# Designing a nanobody against FlgF

The starting design is a 121-residue nanobody set against the flagellar basal-body rod protein FlgF from Hyphomicrobiales.

Target: MISTMTRYQMLQTNTALTKTLTQNDAIVKRDTDYYLANISKVKTVDEFMKDYRLFSYAMKAYGLGDMIYAKAFMKKVLTEGVADTKSMANKLVDPRYKEFAKAFDFAGKGDKATSQASATTEAVSKYYQQTLENKEGEQNEGVRLALYFKRKASSVTSTMGLLADKGLLTVMQTTFNIPKEASKASIDLQVRNLEKHINVKDFQDPKKVDKLIQRFSAMWDMNNSTLEEVAPVLTLFSDPTESAGISVDLMMSITKLRRGGF

Starting design: EVQLVESGGGVVQPGGSLRLSCAASGFTIGDYATYWYRQAAGIERELIARIASGEPIIYVDSVKGRFTISRDNSENTMYLQMNSLRAEDTGLYYCAKSRSRFEYFGDSLIWGQGTLVTVSS

Predicted starting complex, target first:
Amino acid sequence: MISTMTRYQMLQTNTALTKTLTQNDAIVKRDTDYYLANISKVKTVDEFMKDYRLFSYAMKAYGLGDMIYAKAFMKKVLTEGVADTKSMANKLVDPRYKEFAKAFDFAGKGDKATSQASATTEAVSKYYQQTLENKEGEQNEGVRLALYFKRKASSVTSTMGLLADKGLLTVMQTTFNIPKEASKASIDLQVRNLEKHINVKDFQDPKKVDKLIQRFSAMWDMNNSTLEEVAPVLTLFSDPTESAGISVDLMMSITKLRRGGF
Amino acid sequence: EVQLVESGGGVVQPGGSLRLSCAASGFTIGDYATYWYRQAAGIERELIARIASGEPIIYVDSVKGRFTISRDNSENTMYLQMNSLRAEDTGLYYCAKSRSRFEYFGDSLIWGQGTLVTVSS
């Protein structure tokens, strides 16, 4: 079983190979070829959203795959753009909508929106990264979280922004052994508790981020290894009544330990 | 295995109310983003509402003030309270969940089978 940190380091050391393998996936290649051949022909929000293959590709690239069918909502996001501080994208707490509206800036750039690097080469690069992270996450959710934190860290500007991103919050809570129930506290208390452990300015320093990822990976494996590795031992040595009580407290089936884990 | 089962659909007069339920099994509903979508005949599915722990609830403009999404984590069930129903609210209502606990990863949705709501005089 490969540790989260070892797999993460293999991917970081072999970035060119990892990118090539993702690019050469037959479905990824076909979808990317279609996107690049057709995206520059799109001149309006309506045209963009009408072509499912273009719109879904772009949405997945920017981490919005769950919102592909929210057409009226996303049309408003794209149409209002980012220049007006009262636009939908600027009012939403989730930064993904602002990032997307900025990348596909029909409001500010009109029919030039889809010829920008953000809509072409950068969108394709982001799509490859999301595909890699999804694939790695199927094997080890900890690896996906580590990859996600590495690429998002430099864009974190406030502790509140960190709380708004469940992925980043999970990384911090795991790293510093903060219970998930802490999210039930007031926003102000949550901010104060996180700031005891982190200064978000440190996320601009790649070496400090890598050190946090190292700590995260160890804590992730310890928490998941404890659950997955002790399950057979608990079955053998535990009273069935106590095991039933303990297994109710365990959220996940552990019968797949050693077969379905890493 | 993951399942989402909708119920509570039916025929109601304009101005009436219905409460839809989405019973979740095979996962803990509070750990995921969950959604109500609607599909009228000949139209693509459209988002109605989204609920996720620690995030503002999203409603589309056409249902704001009339519909309320909620969850009961102890029953592992999501609800949609629909008030002041109109003929245009007629359609097949689906619940859905994000595939990952971390919906910001851009994962596609897992869907229920739908429950039919008909608003007619």
């Amino acid at each position: 079983m490969i540790s989260t940190m070892t797999r993460y380091q293999m991917l970081q050391t072999n970035t060119a190979l990892t990118k090539t393998l993702t690019q050469n996936d037959a479905i990824v290649k076909r979808d990317t070829d279609y996107y690049l051949a057709n995206i520059s022909k799109v001149k309006t929000v309506d045209e963009f959203m009408k072509d499912y293959r273009l719109f879904s590709y772009a949405m997945k690239a920017y981490g919005l795959g769950d919102m592909i069918y929210a057409k009226a909502f996303m049309k408003k996001v794209l149409t209002e753009g980012v220049a007006d501080t009262k636009s939908m994208a600027n009012k939403l707490v989730d930064p993904r909508y602002k990032e997307f509206a900025k990348a596909f800036d029909f409001a500010g750039k009109g029919d030039k929106a889809t010829s920008q690097a953000s809509a072409t080469t950068e969108a394709v690069s982001k799509y490859y990264q999301q595909t890699l992270e999804n694939k790695e996450g199927e094997q080890n959710e900890g690896v996906r979280l580590a990859l996600y934190f590495k690429r998002k860290a430099s864009s974190v500007t406030s502790t509140m922004g960190l709380l708004a991103d469940k992925g980043l919050l999970t990384v911090m809570q795991t790293t510093f052994n903060i219970p998930k129930e802490a999210s039930k506290a007031s926003i102000d208390l949550q901010v104060r508790n996180l700031e005891k452990h982190i200064n978000v300015k440190d996320f601009q320093d790649p070496k400090k981020v890598d050190k946090l990822i190292q700590r995260f990976s160890a804590m992730w494996d310890m928490n998941n290894s404890t659950l997955e590795e002790v399950a057979p031992v608990l079955t053998l040595f535990s009273d069935p009544t106590e095991s039933a009580g303990i297994s109710v407290d365990l959220m996940m089936s552990i019968t797949k330990l050693r077969r379905g884990g890493f | 295995e993951v399942q989402l089962v909708e119920s509570g659909g039916g025929v109601v007069q304009p101005g009436g109310s219905l409460r839809l339920s989405c019973a979740a099994s095979g996962f803990t509903i509070g750990d995921y983003a969950t959604y109500w979508y609607r599909q009228a005949a000949g139209i693509e599915r459209e988002l109605i509402a989204r609920i996720a722990s620690g995030e503002p609830i999203i409603y589309v403009d056409s249902v704001k003030g009339r519909f309320t999404i909620s969850r009961d984590n102890s029953e592992n069930t999501m609800y949609l309270q629909m008030n002041s129903l109109r003929a245009e609210d007629t359609g097949l209502y689906y619940c859905a969940k994000s595939r990952s606990r971390f919906e910001y990863f851009g994962d596609s949705l897992i869907w229920g089978q739908g429950t039919l709501v008909t608003v007619s005089s």

Structures and outcomes here are computed rather than measured, so every verdict on binding is a prediction. Numbering is sequential along each chain.

The binder's Tyr37, Leu47, Ile58 and Trp111 cover target Tyr69, Ala70 and Phe73, while its Tyr35 hydrogen-bonds to target Asp66. In CDR3, the third binding loop, Phe102 nestles among target Glu141, Leu145, Lys166, Gly167 and Thr170. Each round mutates the parent, the best binder so far.

## Round 1: Phenylalanine in place of both Arg50 and Ser53

In CDR2, Arg50 sits near the like-charged target Arg96, and Ser53 grazes target Lys166. How would this variant's affinity compare?

Prediction: Far lower than the parent's.

No reliable pose emerges, so contacts cannot explain the loss.

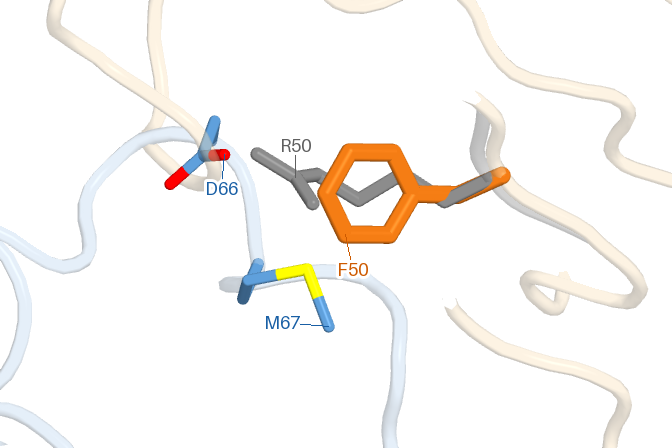
Phenylalanine in place of Arg50, overlaid on the parent's pose near target Asp66 and Met67 (old side chain gray, new orange, target blue). Throughout, dashed lines are the polar contacts of just the one model drawn; some don't hold up in repeat predictions, and the text doesn't count them.

## Round 2: Isoleucine in place of Gly106, methionine of Asp107, histidine of Leu109

Gly106 and Asp107 skim target Gly65 and Asp66, and Leu109 rests on that aspartate. Does the variant gain or lose affinity?

Prediction: It loses a great deal.

Its placement is uncertain. Added bulk may crowd this target loop.

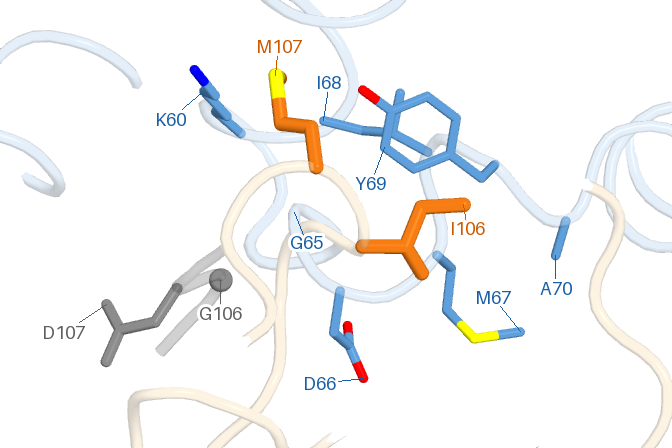
Binder Ile106 and Met107, overlaid on the parent's pose beside target Lys60, Gly65 and Asp66.

## Round 3: Leucine in place of Arg50, arginine of Ser53

Arg50 and Ser53 still neighbor target Arg96 and Lys166, respectively. What is the consequence for binding?

Prediction: Greatly reduced binding.

No dependable pose results. Removing a possible charge repulsion seems insufficient, though either mutation could be responsible.

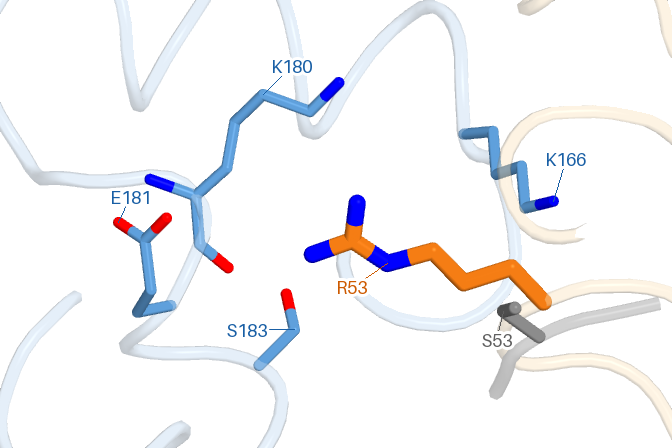
Arginine in place of Ser53, overlaid on the parent's pose near target Lys166, Lys180 and Glu181.

## Round 4: Leucine in place of Ser100, aspartate of Glu103, serine of Phe105

Ser100 and Phe105 brush target Arg144, and Glu103's backbone hydrogen-bonds to target Arg96. Does the variant retain less affinity?

Prediction: No, about the same, and the parent stays.

Leu100 meets target Asn134 and Arg144, Asp103 adds target Lys166, and Ser105 meets target Asp66. Binder Tyr37 loses its hydrogen bond to that aspartate's backbone, perhaps offsetting these gains.

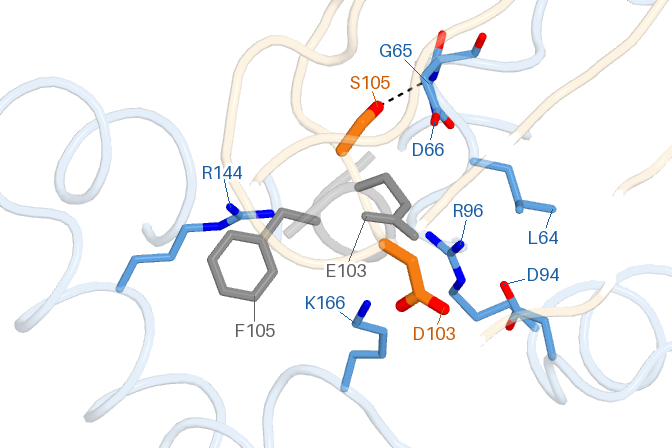
Binder Asp103 and Ser105 with target Asp66, Arg96 and Lys166.

## Round 5: Glutamine in place of Ser53, aspartate of Arg101, arginine of Phe102, tryptophan of Tyr104

Arg101 pairs with target Glu141, Phe102 lies against target Leu145, and Ser53 and Tyr104 graze target Lys166. What happens if we go with these?

Prediction: Binding gets weaker.

The pose is unresolved. A charged arginine may poorly replace Phe102's aromatic packing.

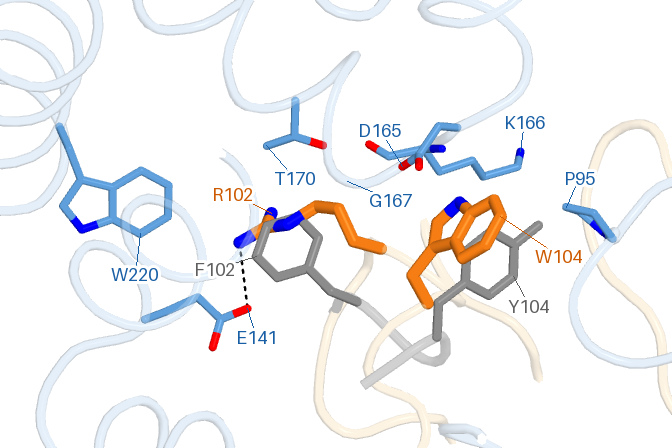
Binder Arg102 and Trp104 with target Glu141, Lys166 and Trp220.

## Round 6: Aspartate in place of Glu55 and Arg99, phenylalanine of Tyr104

Glu55 and Tyr104 lightly touch target Lys166, while Arg99 has no steady partner. What happens when the binder carries these mutations?

Prediction: Binding improves, making this the parent.

The pose shifts. Asp55 forms a salt bridge with target Lys166, and Phe104 settles against target Arg96, Tyr148, Lys166 and Gly167. Binder Ser98 gains a hydrogen bond to target Asp66, while binder Asp31 loses its bridge to target Lys180. Shedding the hydroxyl may let the ring sit closer, but no mutation is isolated.

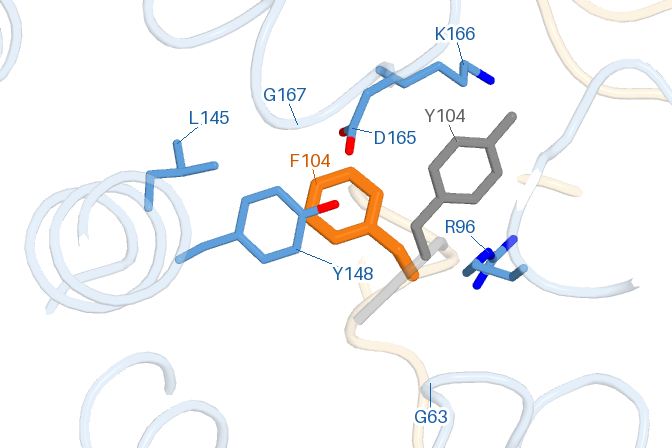
Phenylalanine in place of Tyr104, among target Arg96, Tyr148, Lys166 and Gly167.

## Round 7: Serine in place of Glu103, asparagine of Asp107

Glu103 and Asp107 now form salt bridges with target Lys166 and Lys60, respectively. How would a version without these charges compare?

Prediction: Higher affinity, and both mutations carry forward.

Ser103 keeps the backbone hydrogen bond to target Arg96 and adds one from its hydroxyl. Asn107 stays against target Lys60, while binder Asp55 loses its bridge. Exposed salt bridges can be worth little, which may explain why neutral polar groups suffice.

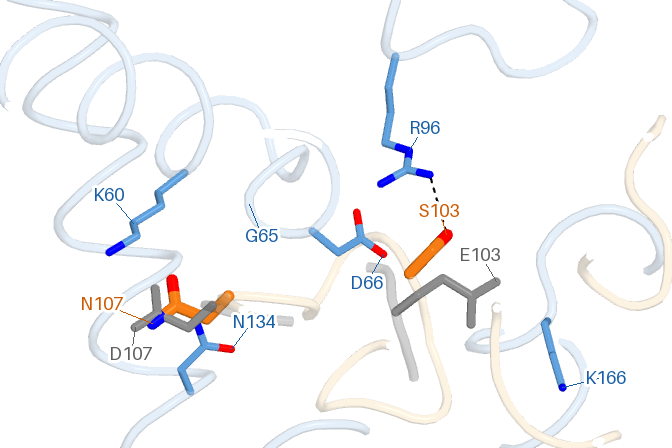
Binder Ser103 and Asn107 with target Lys60, Arg96 and Lys166.

## Round 8: Tyrosine in place of Ser100, glutamate of Gly106, serine of Asn107

Ser100 hydrogen-bonds to target Arg144, Gly106 pairs backbones with target Gly65, and Asn107 touches target Lys60. Is affinity gained or lost?

Prediction: Much is lost.

The replacements make only glancing contacts, so the missing hydrogen bonds are a plausible cause.

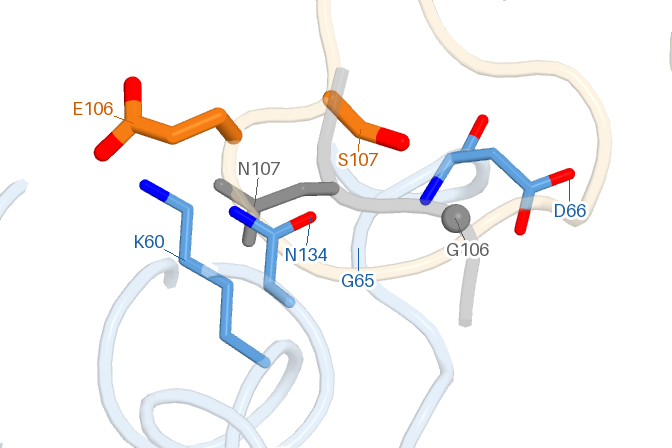
Binder Glu106 and Ser107 with target Lys60, Gly65 and Asn134.

## Round 9: Leucine in place of Ile58, glycine of Ser98, lysine of Arg101, aspartate of Ser108

Ile58 rests on target Phe73, and Ser98 hydrogen-bonds to target Asp66, which Ser108 skims. Arg101 now lacks a steady partner. What follows for binding?

Prediction: Sharply reduced binding.

Leu58 only grazes target Phe73, Gly98 loses the hydrogen bond, and Lys101 and Asp108 offer little. These losses probably outweigh new contacts elsewhere.

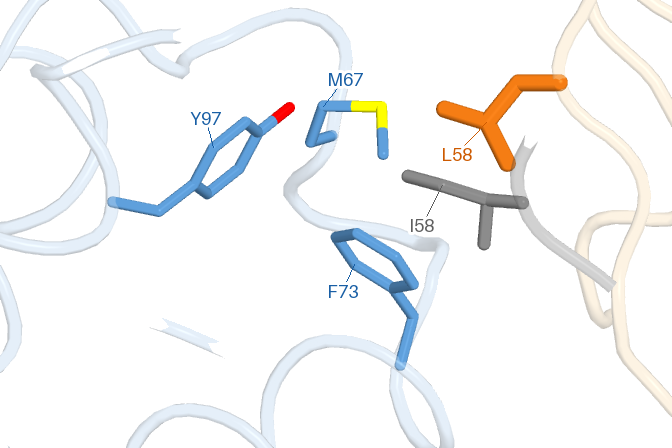
Leucine in place of Ile58, near target Met67, Phe73 and Tyr97.

## Round 10: Asparagine in place of Gly54, glutamate of Ser108

Gly54 has no lasting contact, and Ser108 brushes target Gly65 and Asp66. Does this variant retain less affinity?

Prediction: Yes, it retains less.

Asn54's backbone bonds to target Lys166 and Glu108 bridges to target Lys60, while binder Phe102 leaves target Gly167. These contacts do not clearly explain the decline.

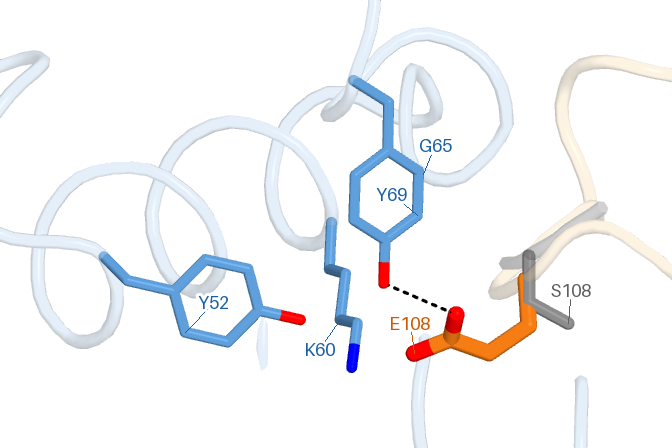
Glutamate in place of Ser108, near target Lys60 and Tyr69.

## Round 11: Alanine in place of Tyr35, tryptophan of Phe105, tyrosine of Gly106

Tyr35 and Gly106 hydrogen-bond to target Asp66 and Gly65, respectively, and Phe105 lies against target Arg144 and Tyr148. What happens if we make these mutations?

Prediction: Binding gets much weaker.

No convincing pose remains. Both the lost tyrosine and crowding in CDR3 could contribute.

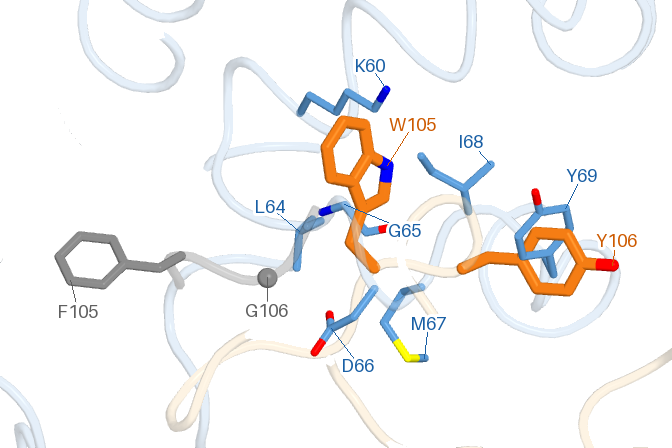
Binder Trp105 and Tyr106, overlaid on the parent's pose near target Lys60, Gly65 and Asp66.

## Round 12: Phenylalanine in place of Ile58, aspartate of Phe104

Ile58 contacts target Phe73, and Phe104 contacts target Arg96, Tyr148 and Gly167. How does binding respond?

Prediction: It deteriorates severely.

The binder cannot be placed reliably. Aspartate may leave the ring's space unfilled, and Phe58 may be too bulky.

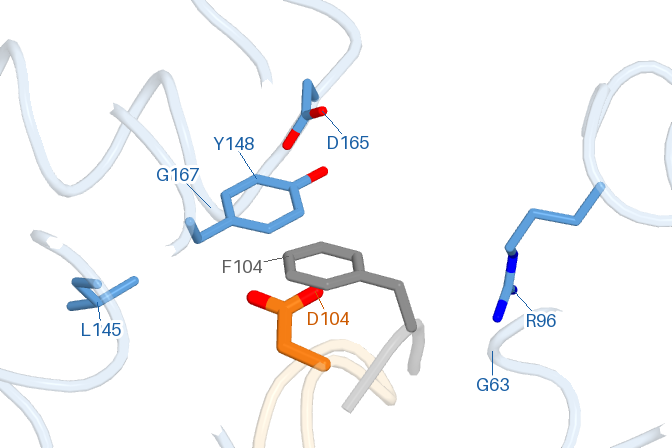
Aspartate in place of Phe104, overlaid on the parent's pose near target Arg96, Tyr148 and Asp165.

## Round 13: Tryptophan in place of Pro56, aspartate of Phe102, glutamine of Ser103

Pro56 touches target Val93, Phe102 fills the site around target Leu145, and Ser103 bonds to target Arg96. How would affinity compare?

Prediction: Far lower than the parent's.

Trp56 spreads over target Val93, Asp94, Ala164 and Lys166, but Asp102 and Gln103 scarcely engage. Lost aromatic packing and hydrogen bonds likely dominate.

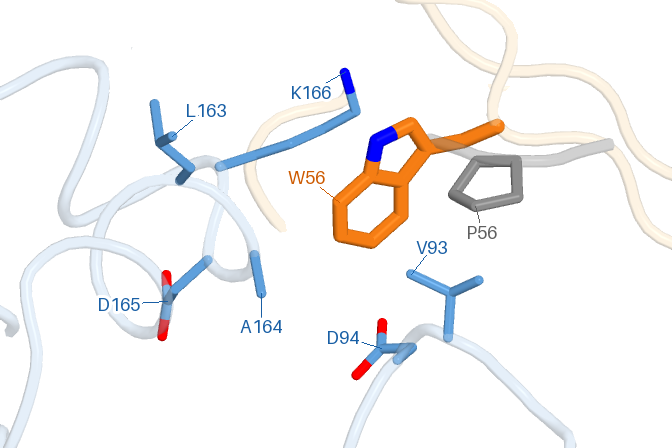
Tryptophan in place of Pro56 near target Val93, Asp94 and Lys166, with the parent overlaid on the new pose.

## Round 14: Aspartate in place of Gly54, glutamine of Arg101, histidine of Phe104, serine of Gly106

Gly54 and Arg101 lack steady partners, Phe104 lies against target Arg96 and Tyr148, and Gly106 pairs backbones with target Gly65. Does the variant gain or lose affinity?

Prediction: It gains affinity and becomes the parent.

His104 keeps those ring contacts and hydrogen-bonds to target Gln130 and Arg151. Ser106 preserves the backbone pairing and touches target Asp66, while Asp54 and Gln101's backbone engage target Lys166. Binder Arg50 gains a salt bridge to target Asp66, though binder Ser103 loses its side-chain bond. A polar ring may suit this site, but the credit belongs to the whole set.

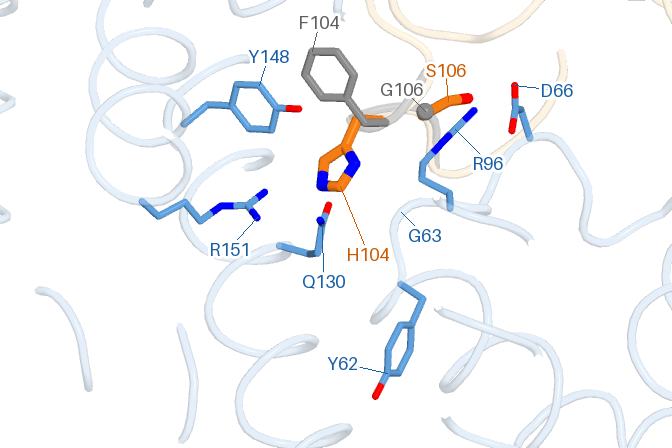
Binder His104 and Ser106 with target Asp66, Arg96, Gln130, Tyr148 and Arg151.

## What FlgF wants from a binder

The best design combines rounds 6, 7 and 14. It has a confidently modeled interface and is predicted to bind far better than the start.

Final design: EVQLVESGGGVVQPGGSLRLSCAASGFTIGDYATYWYRQAAGIERELIARIASDDPIIYVDSVKGRFTISRDNSENTMYLQMNSLRAEDTGLYYCAKSDSQFSHFSNSLIWGQGTLVTVSS

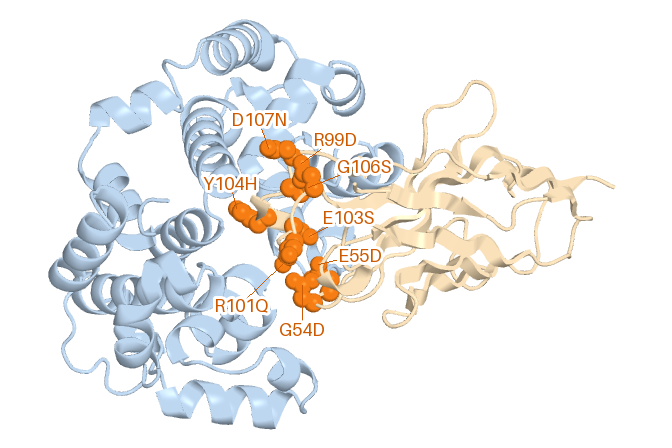
The final complex, with target pale blue, binder pale orange and side chains changed from the start as orange spheres.

Because mutations come in groups, lessons about single positions are inferences. The predictions favor rings in the binder's CDR3: Phe102 against target Leu145 and Gly167, histidine or phenylalanine at 104 against target Arg96 and Tyr148, and Phe105 against target Arg144, although serine at 105 is tolerated in an earlier pose. Around them, they favor compact side chains: Ser100, Ser103, glycine or serine at 106, and Asn107.

They also favor keeping binder Tyr35 and Arg50 at target Asp66, Ile58 on target Phe73, and Tyr37 and Trp111 on target Tyr69. They disfavor charge at binder position 102, aspartate at 104, bulk at 106, and new salt bridges bought at the expense of existing packing.